# A nanobody against an Asp23/Gls24 family protein

The binder covers neighbouring strands, a loop and one side of a helix on its target, an Asp23/Gls24 family envelope stress response protein from Bacillota. All structures and binding outcomes here come from computation, not experiment.

Target sequence: MPSGDTMAQEYVLIQPDHAHLGQIALTKEVFEMIARIACEEEDGVAGLDVGPLKRPVLCKIQDNLLNVHVEVKIKYGSNVSKVCEDLQLKIFQAVLQMTDLKCNLIDIKVAGFAFNAH

Starting nanobody: EVQLQASGGGLVQAGGSLRLSCAASGSPIDDYSTAWYRQSPGKERELVAKSLWGETDYADSVKGRFTISNDAAKNTVDLQMNSLKPEDTAVYYCNAERGVSILTGRRAEDVWGQGTQVTVSS

Here is the predicted structure of the unmutated complex.
């Protein structure tokens, strides 16, 4: 088999076991929740692209590198490039602030637009 | 920029199996969200299975019978179809897509392979 395949991790260790107290780890679900909340809070984002057979937030951890994938609908009339740039920064900053990890990739799919009236 | 070529369709009796393969070139397929869709005459194209980063999802009509998998060594995404029914008769299409990322300068892509016909006889 060709080399270069690496196994995806289900977690990142942030504190290895010392003094027999156990380990501290963050699961990929922690990062997915951070990204989901960032999408829900971002101006210009109407929401996640939810629905049957849709997985609008997914993270991958490989070699302690964090990749984030989100699928969103944008508020109609918004500047898509600006909203996507702002969302990527919000996700990056939220993950960094809460976990001290820097995202390697933040992949945004715009699935469409929505009209978000109150 | 990824390019996709689907193959493996054919005629099979109900209860039989087929394996569809979608060969990718130009980029590693594992960089993409991948999917298989199908379309019967007069119907809309429907999602059959999708995969990203080891997570898979299936339409209810194919759960337990179909399996999507990536093969990084061959740079393919495959659909193993077991216990085929006449209702599975359709043209099958593979799809690869990814979004924009400012961290890598990556642009959005949404690429489709050519269809491959699957026909399941009674």
């Amino acid at each position: 088999m060709p080399s270069g395949d690496t196994m995806a991790q289900e977690y990142v260790l942030i504190q290895p076991d010392h003094a027999h107290l156990g380990q501290i780890a963050l699961t990929k679900e922690v990062f997915e929740m951070i990204a989901r909340i960032a999408c829900e809070e971002e101006d210009g984002v109407a929401g996640l692209d939810v629905g049957p057979l849709k997985r609008p937030v997914l993270c991958k951890i490989q070699d302690n590198l964090l990749n984030v994938h989100v699928e969103v609908k944008i508020k109609y009339g918004s500047n898509v490039s600006k909203v996507c740039e702002d969302l990527q920064l919000k996700i990056f900053q939220a993950v960094l602030q809460m976990t001290d990890l820097k995202c390697n990739l933040i992949d945004i799919k715009v699935a469409g637009f929505a009209f978000n009236a109150h | 920029e990824v390019q996709l070529q689907a193959s493996g369709g054919g005629l099979v009796q109900a209860g039989g199996s087929l394996r569809l393969s979608c060969a990718a070139s130009g980029s590693p397929i594992d960089d993409y969200s991948t999917a298989w869709y199908r379309q019967s005459p007069g119907k809309e194209r429907e999602l059959v299975a999708k995969s990203l980063w080891g997570e898979t999802d299936y339409a209810d009509s194919v759960k337990g019978r179909f399996t999507i998998s990536n093969d990084a060594a061959k740079n393919t995404v495959d659909l193993q179809m077991n216990s085929l029914k006449p209702e599975d008769t359709a043209v099958y299409y593979c799809n690869a897509e990814r979004g924009v990322s400012i961290l890598t300068g990556r642009r959005a892509e949404d690429v489709w392979g050519q269809g491959t016909q699957v026909t399941v006889s009674s």

Numbering runs sequentially along each chain, not by an antibody scheme. Each step mutates the baseline, the best design so far, and is compared with it.

## CDR2 and its CDR3 neighbours

The first step is K50T. In CDR2, the binder's Lys50 hydrogen-bonds to the backbone of target Leu53, in the loop. Predicted binding deteriorates versus the baseline. Threonine only grazes Leu53 and is probably too short to supply that bond.

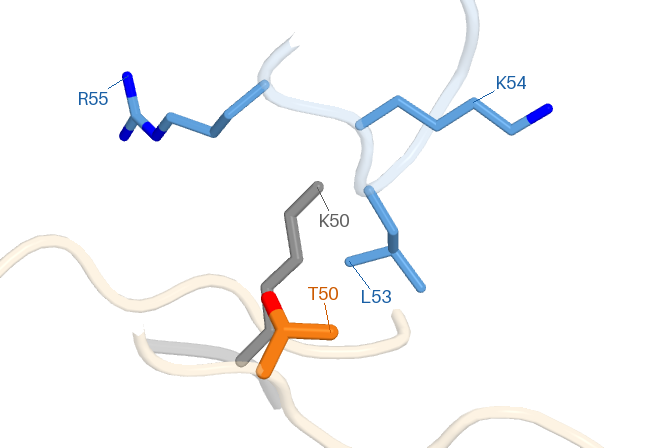
K50T beside target Leu53, Lys54 and Arg55, with the old side chain gray, the new one orange and the target's residues blue. Dashes in these pictures mark polar contacts in a single prediction; a bond that most other predictions lack is treated as absent in the text.

W53V+V100F changes both CDR2 and CDR3. The binder's Trp53 lies across target Leu58, Cys59, Lys60, Asn67, Val68 and His69, while its Val100 hydrogen-bonds through the backbone to target Gln88 and Ile108. Modelled binding goes down sharply, and no reliable pose emerges. Valine probably cannot cover the strands as an indole does, and phenylalanine may crowd position 100, but the effects cannot be separated.

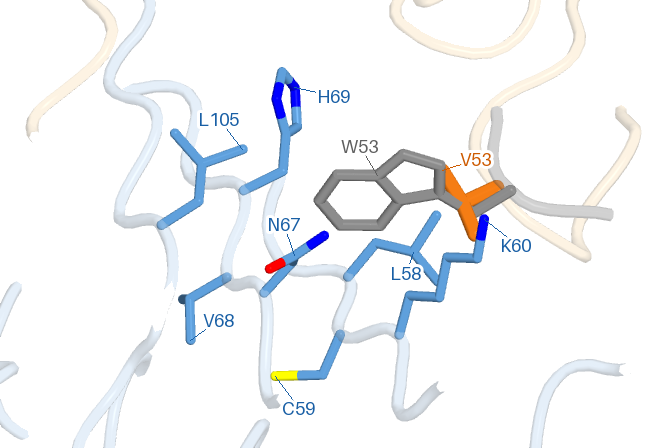
W53V laid onto the earlier pose, with target Leu58 to Lys60, Asn67 to His69 and Leu105.

T56V replaces a CDR2 threonine that only brushes target Arg55. The outcome is no real change in predicted binding. Valine is similar in size and just as peripheral, so the hydroxyl seems to matter little. The baseline keeps threonine.

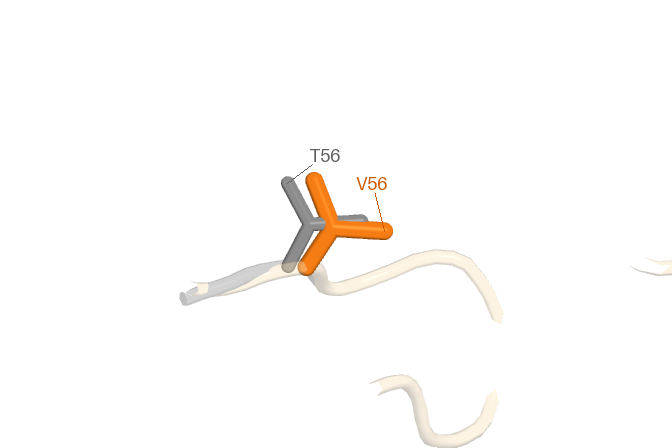
T56V, with no target residue close enough to draw.

In D57S+R98P, the binder's Asp57 starts out salt-bridged to target Arg55, and its CDR3 Arg98 hardly reaches target Asp107. The model gives severely impaired binding and cannot place the binder with confidence. Serine removes a charge, and proline may distort the CDR3 backbone where it approaches the target. Either could contribute.

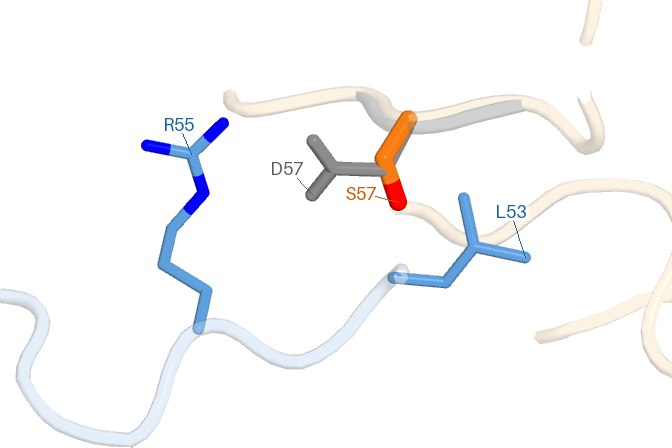
D57S laid onto the earlier pose, near target Leu53 and Arg55.

Y58L+S101K alters binder Tyr58, in faint contact with target Leu53, and binder Ser101, which hydrogen-bonds to the backbone of target Ile106. Predicted binding falls far below the baseline, with no dependable pose. A long, charged lysine may fit poorly in place of the small hydroxyl, though Y58L could share the blame.

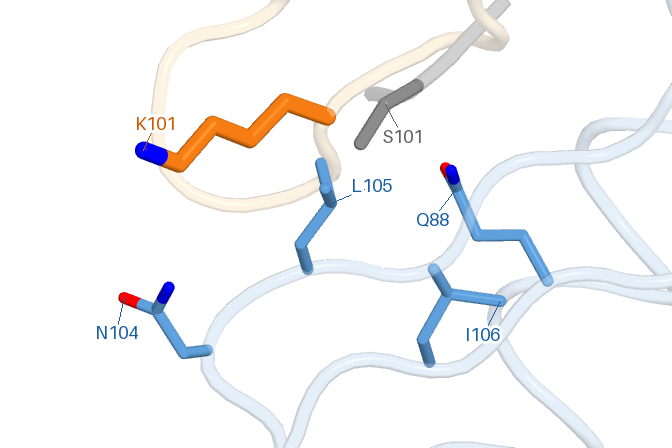
S101K among target Gln88, Asn104, Leu105 and Ile106.

D57Y+Y58M replaces the aspartate paired with target Arg55 and the tyrosine at the fringe of target Leu53. Computed binding goes down steeply. The pose is uncertain, so the contacts offer no explanation.

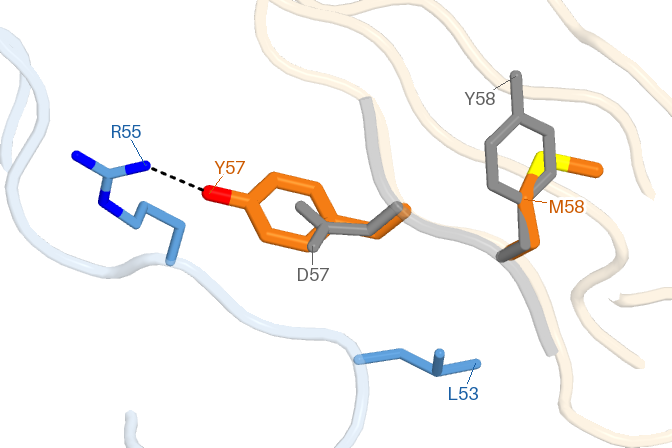
D57Y+Y58M near target Leu53 and Arg55.

K50L again replaces the lysine bonded to the backbone of target Leu53. The outcome is a loss of predicted binding. The new leucine packs against that residue, as binder Leu52 and Asp57 now do. Binder Leu47 shifts from target Leu53 to Pro52, and Asp57 loses its salt bridge. As with threonine, the lysine's hydrogen bond is gone, and the extra packing apparently does not make up for it.

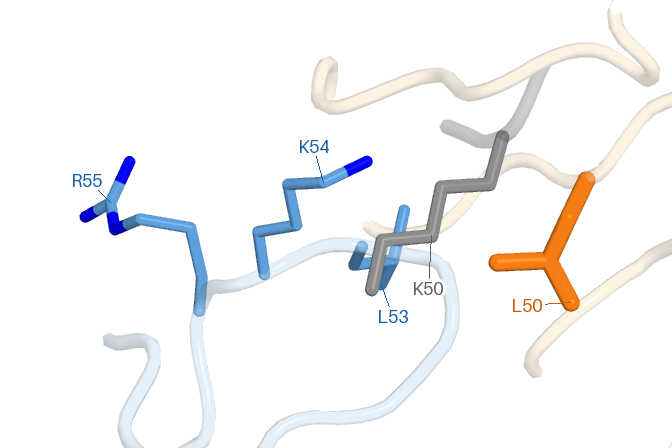
K50L beside target Leu53, Lys54 and Arg55.

## The strand face and the helix beside it

W53T+L103F changes the tryptophan spanning the target's strands and CDR3 Leu103, which nestles against target Phe92, Cys103, Leu105 and Ile106. The model returns greatly impaired binding and no trustworthy pose. Both small replacements for binder Trp53 have fared badly, suggesting a need for its broad ring, although each came with a second mutation.

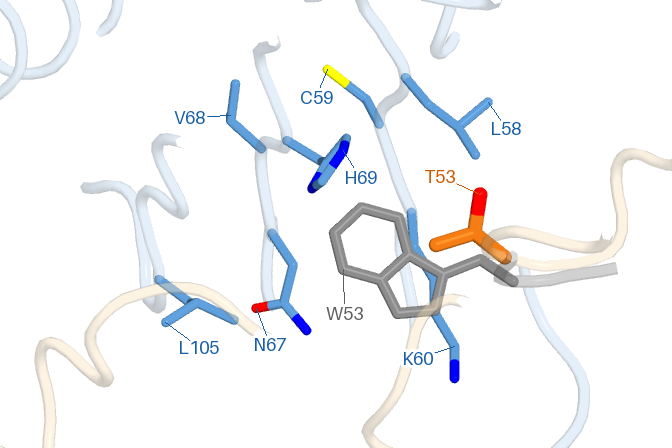
W53T laid onto the earlier pose, with target Leu58 to Lys60, Asn67 to His69 and Leu105.

L52T+A59L involves two CDR2 residues: Leu52, resting on target Leu58 and His69, and Ala59, scarcely touching target Leu53. Predicted binding deteriorates badly, and the pose is unresolved. A shorter, polar threonine may cover the strand surface poorly, but A59L is not ruled out.

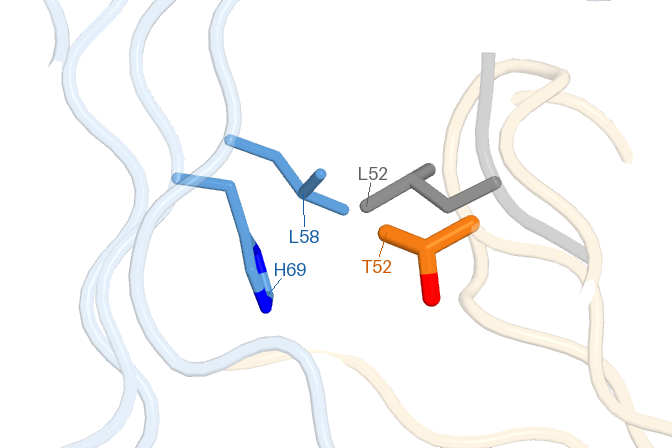
L52T facing target Leu58 and His69.

G99Y adds a side chain to the CDR3 glycine whose backbone hydrogen-bonds to target Asp107. Modelled binding goes down, and the binder has no well-defined placement. This close approach to the strand may leave little room for a ring.

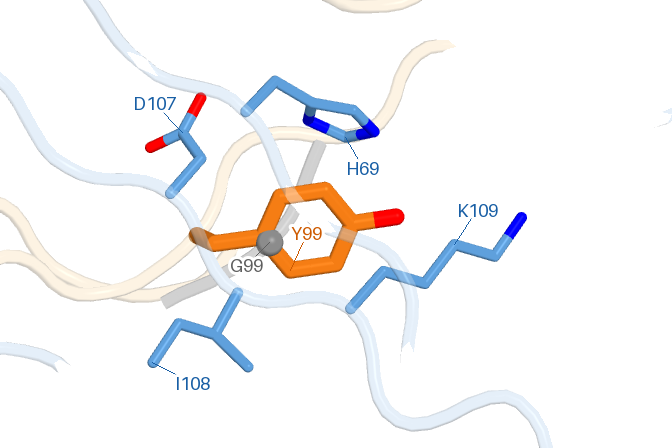
G99Y near target His69, Asp107, Ile108 and Lys109.

L52I+D57R changes the leucine on target Leu58 and His69, along with the aspartate paired with target Arg55. The outcome is a large loss of predicted binding, without a credible pose. The new arginine could repel Arg55, and isoleucine's earlier branching could disturb packing. Neither is tested alone.

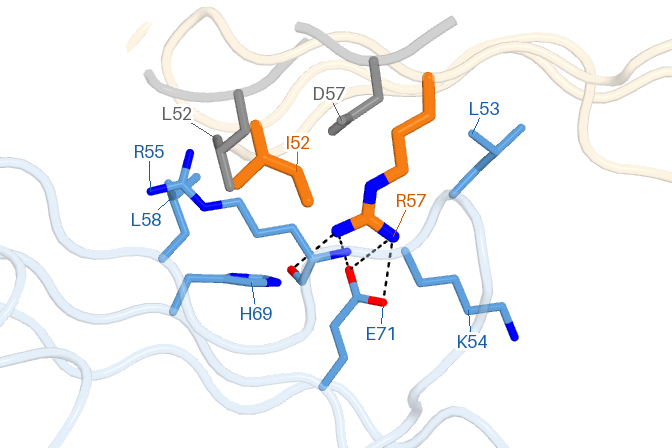
L52I+D57R with target Leu53, Lys54, Arg55, Leu58, His69 and Glu71.

K50T+T104V combines a change to the lysine bonded to target Leu53 with one to CDR3 Thr104, which sits on target Leu105. The model gives improved binding, and both mutations enter the baseline. Thr50 again only skims Leu53, while Val104 keeps the Leu105 contact. Binder Val100 now packs against target Cys84 and Ile108, and the backbone of binder Leu103 hydrogen-bonds to target Gln88.

Since K50T alone was unfavorable, the gain points to T104V, at least in this pairing. Trading a hydroxyl for a methyl plausibly suits the nonpolar leucine and helps seat CDR3.

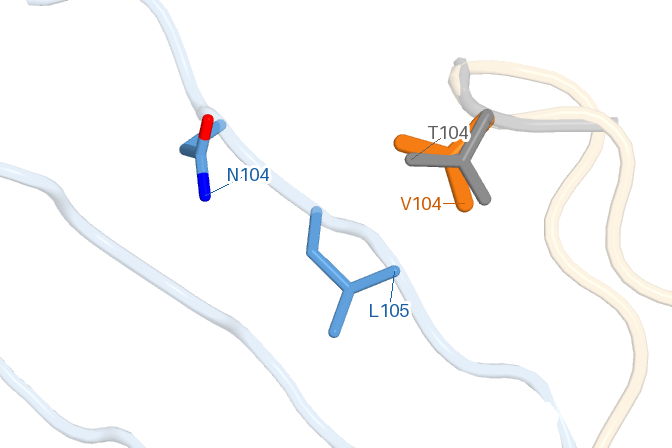
T104V beside target Asn104 and Leu105.

G99Y is then applied to this baseline, again replacing the glycine bonded to target Asp107. Predicted binding deteriorates greatly. The tyrosine touches target His69, Asp107, Ile108 and Lys109, but binder Val100 loses both its backbone bond to Ile108 and its packing on Cys84. Binder Asp57 also trades target Arg55 for Leu53. The ring seems to pry CDR3 off the strand, which would fit both results at this position.

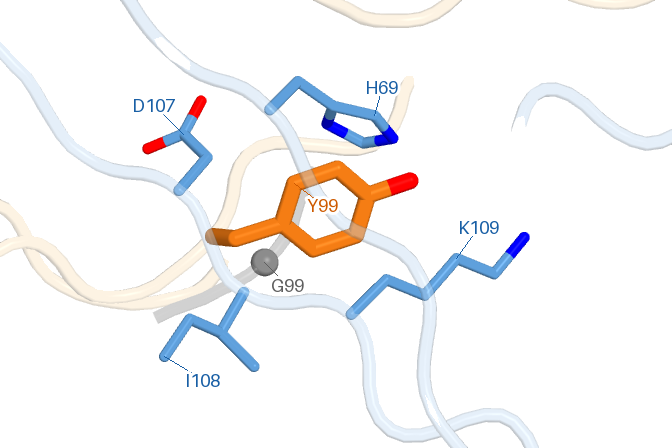
G99Y against target His69, Asp107, Ile108 and Lys109.

I102V+R107E changes two CDR3 residues. Ile102 packs on the helix at target Glu85 and Gln88, with a backbone bond to the latter, while Arg107 has no lasting target contact. Computed binding goes up, and both mutations are kept.

Val102 retains the helix packing, though the bond is absent from this model, and Glu107 makes no steady contact either. Binder Glu97 gains packing on target Lys109, and binder Asp57 gives up its Arg55 salt bridge to rest on target Leu53. A trimmer side chain or the charge reversal might help, but the contacts do not settle which.

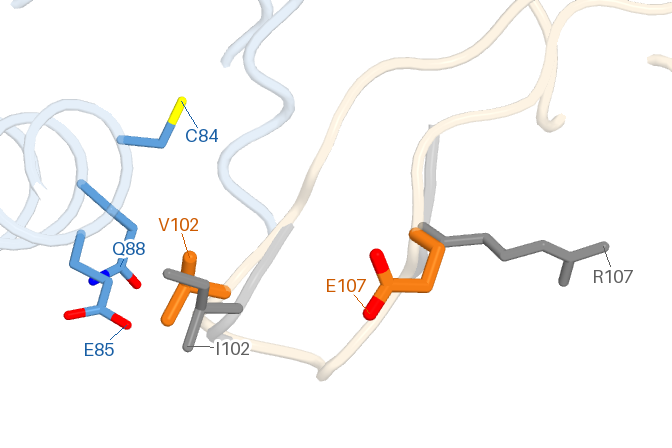
The I102V+R107E variant near target Cys84, Glu85 and Gln88.

## Where the target's loop meets its strands

L52F replaces the CDR2 leucine that, in this baseline, touches target Arg55, Leu58 and His69. The outcome is a large loss of predicted binding. Phenylalanine keeps only the Leu58 and His69 contacts. Binder Asp57 regains its salt bridge, but binder Leu103 loses packing on target Gln88 and Asn104. With threonine and isoleucine also appearing in poor variants, the site may favor leucine's particular shape, and the ring may tilt the binder enough to disturb CDR3.

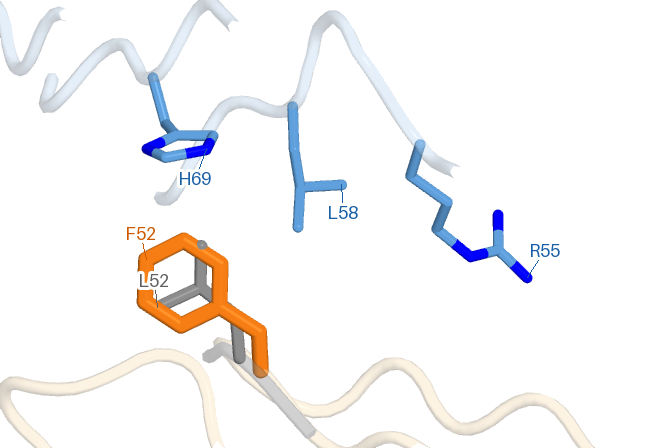
L52F with target Arg55, Leu58 and His69.

E55W changes CDR2 Glu55, which forms a salt bridge with target Lys28, bonds through the backbone with target Arg55 and packs on target Leu58. The model gives improved binding, and the mutation is kept. Tryptophan gives up those polar links and lies against target Lys54, Arg55 and Leu58, while binder Glu97 loses its packing on target Lys109. Lysine and arginine have long nonpolar stems, and covering these with an indole may be worth more than an exposed salt bridge.

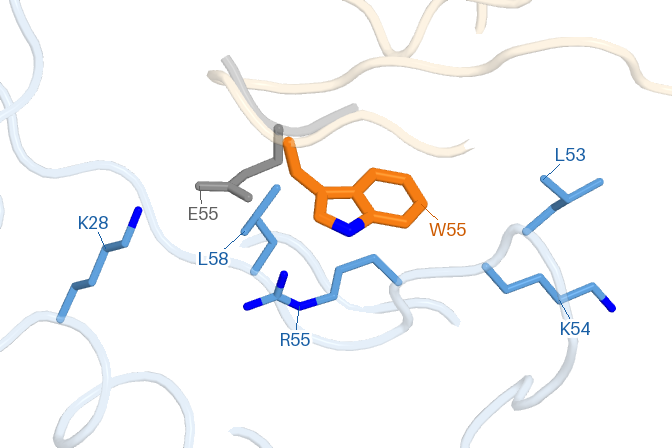
E55W with target Lys28, Leu53, Lys54, Arg55 and Leu58.

## The resulting design

The best design carries K50T+E55W+I102V+T104V+R107E. Its predicted binding is far better than at the start, and its modelled interface is confident, with the backbone bond from binder Val102 to target Gln88 present.

Final nanobody: EVQLQASGGGLVQAGGSLRLSCAASGSPIDDYSTAWYRQSPGKERELVATSLWGWTDYADSVKGRFTISNDAAKNTVDLQMNSLKPEDTAVYYCNAERGVSVLVGREAEDVWGQGTQVTVSS

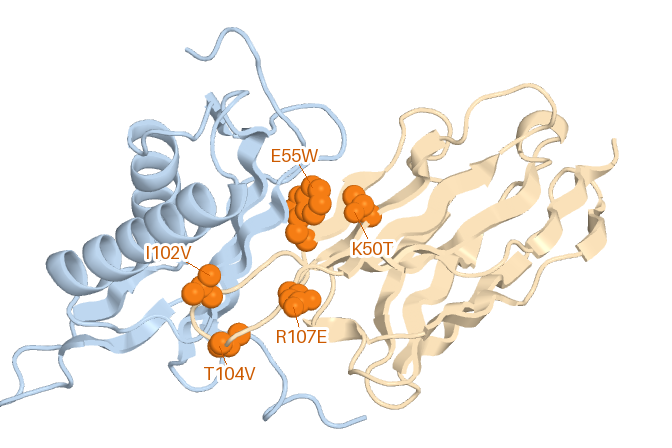
The final complex, with the target pale blue, the binder pale orange and the mutated side chains as orange spheres.

## What this target wants

In CDR3, the predictions favor a backbone held close to the target strand from Ile106 to Ile108. That means glycine at binder position 99, with Val100 and Ser101 continuing the hydrogen bonds and Glu97 pairing with target Lys109. Compact nonpolar residues follow: Val102 on the helix, Leu103 on target Phe92 and Leu105, and Val104 on that same leucine.

In CDR2, they favor leucine at 52, tryptophan at 53 across the target's strands, and another tryptophan at 55 against its loop. Binder Leu47 and Asp57 rest on target Leu53. The starting salt bridges to target Lys28 and Arg55 appear dispensable, though every variant replacing Asp57, always alongside another mutation, fared badly.

The predictions argue against tyrosine at binder position 99, phenylalanine at 52, and threonine or leucine at 50 as a lone change. Shrinking Trp53 or enlarging positions 100, 101 and 103 also looks risky, though that evidence comes only from paired mutations.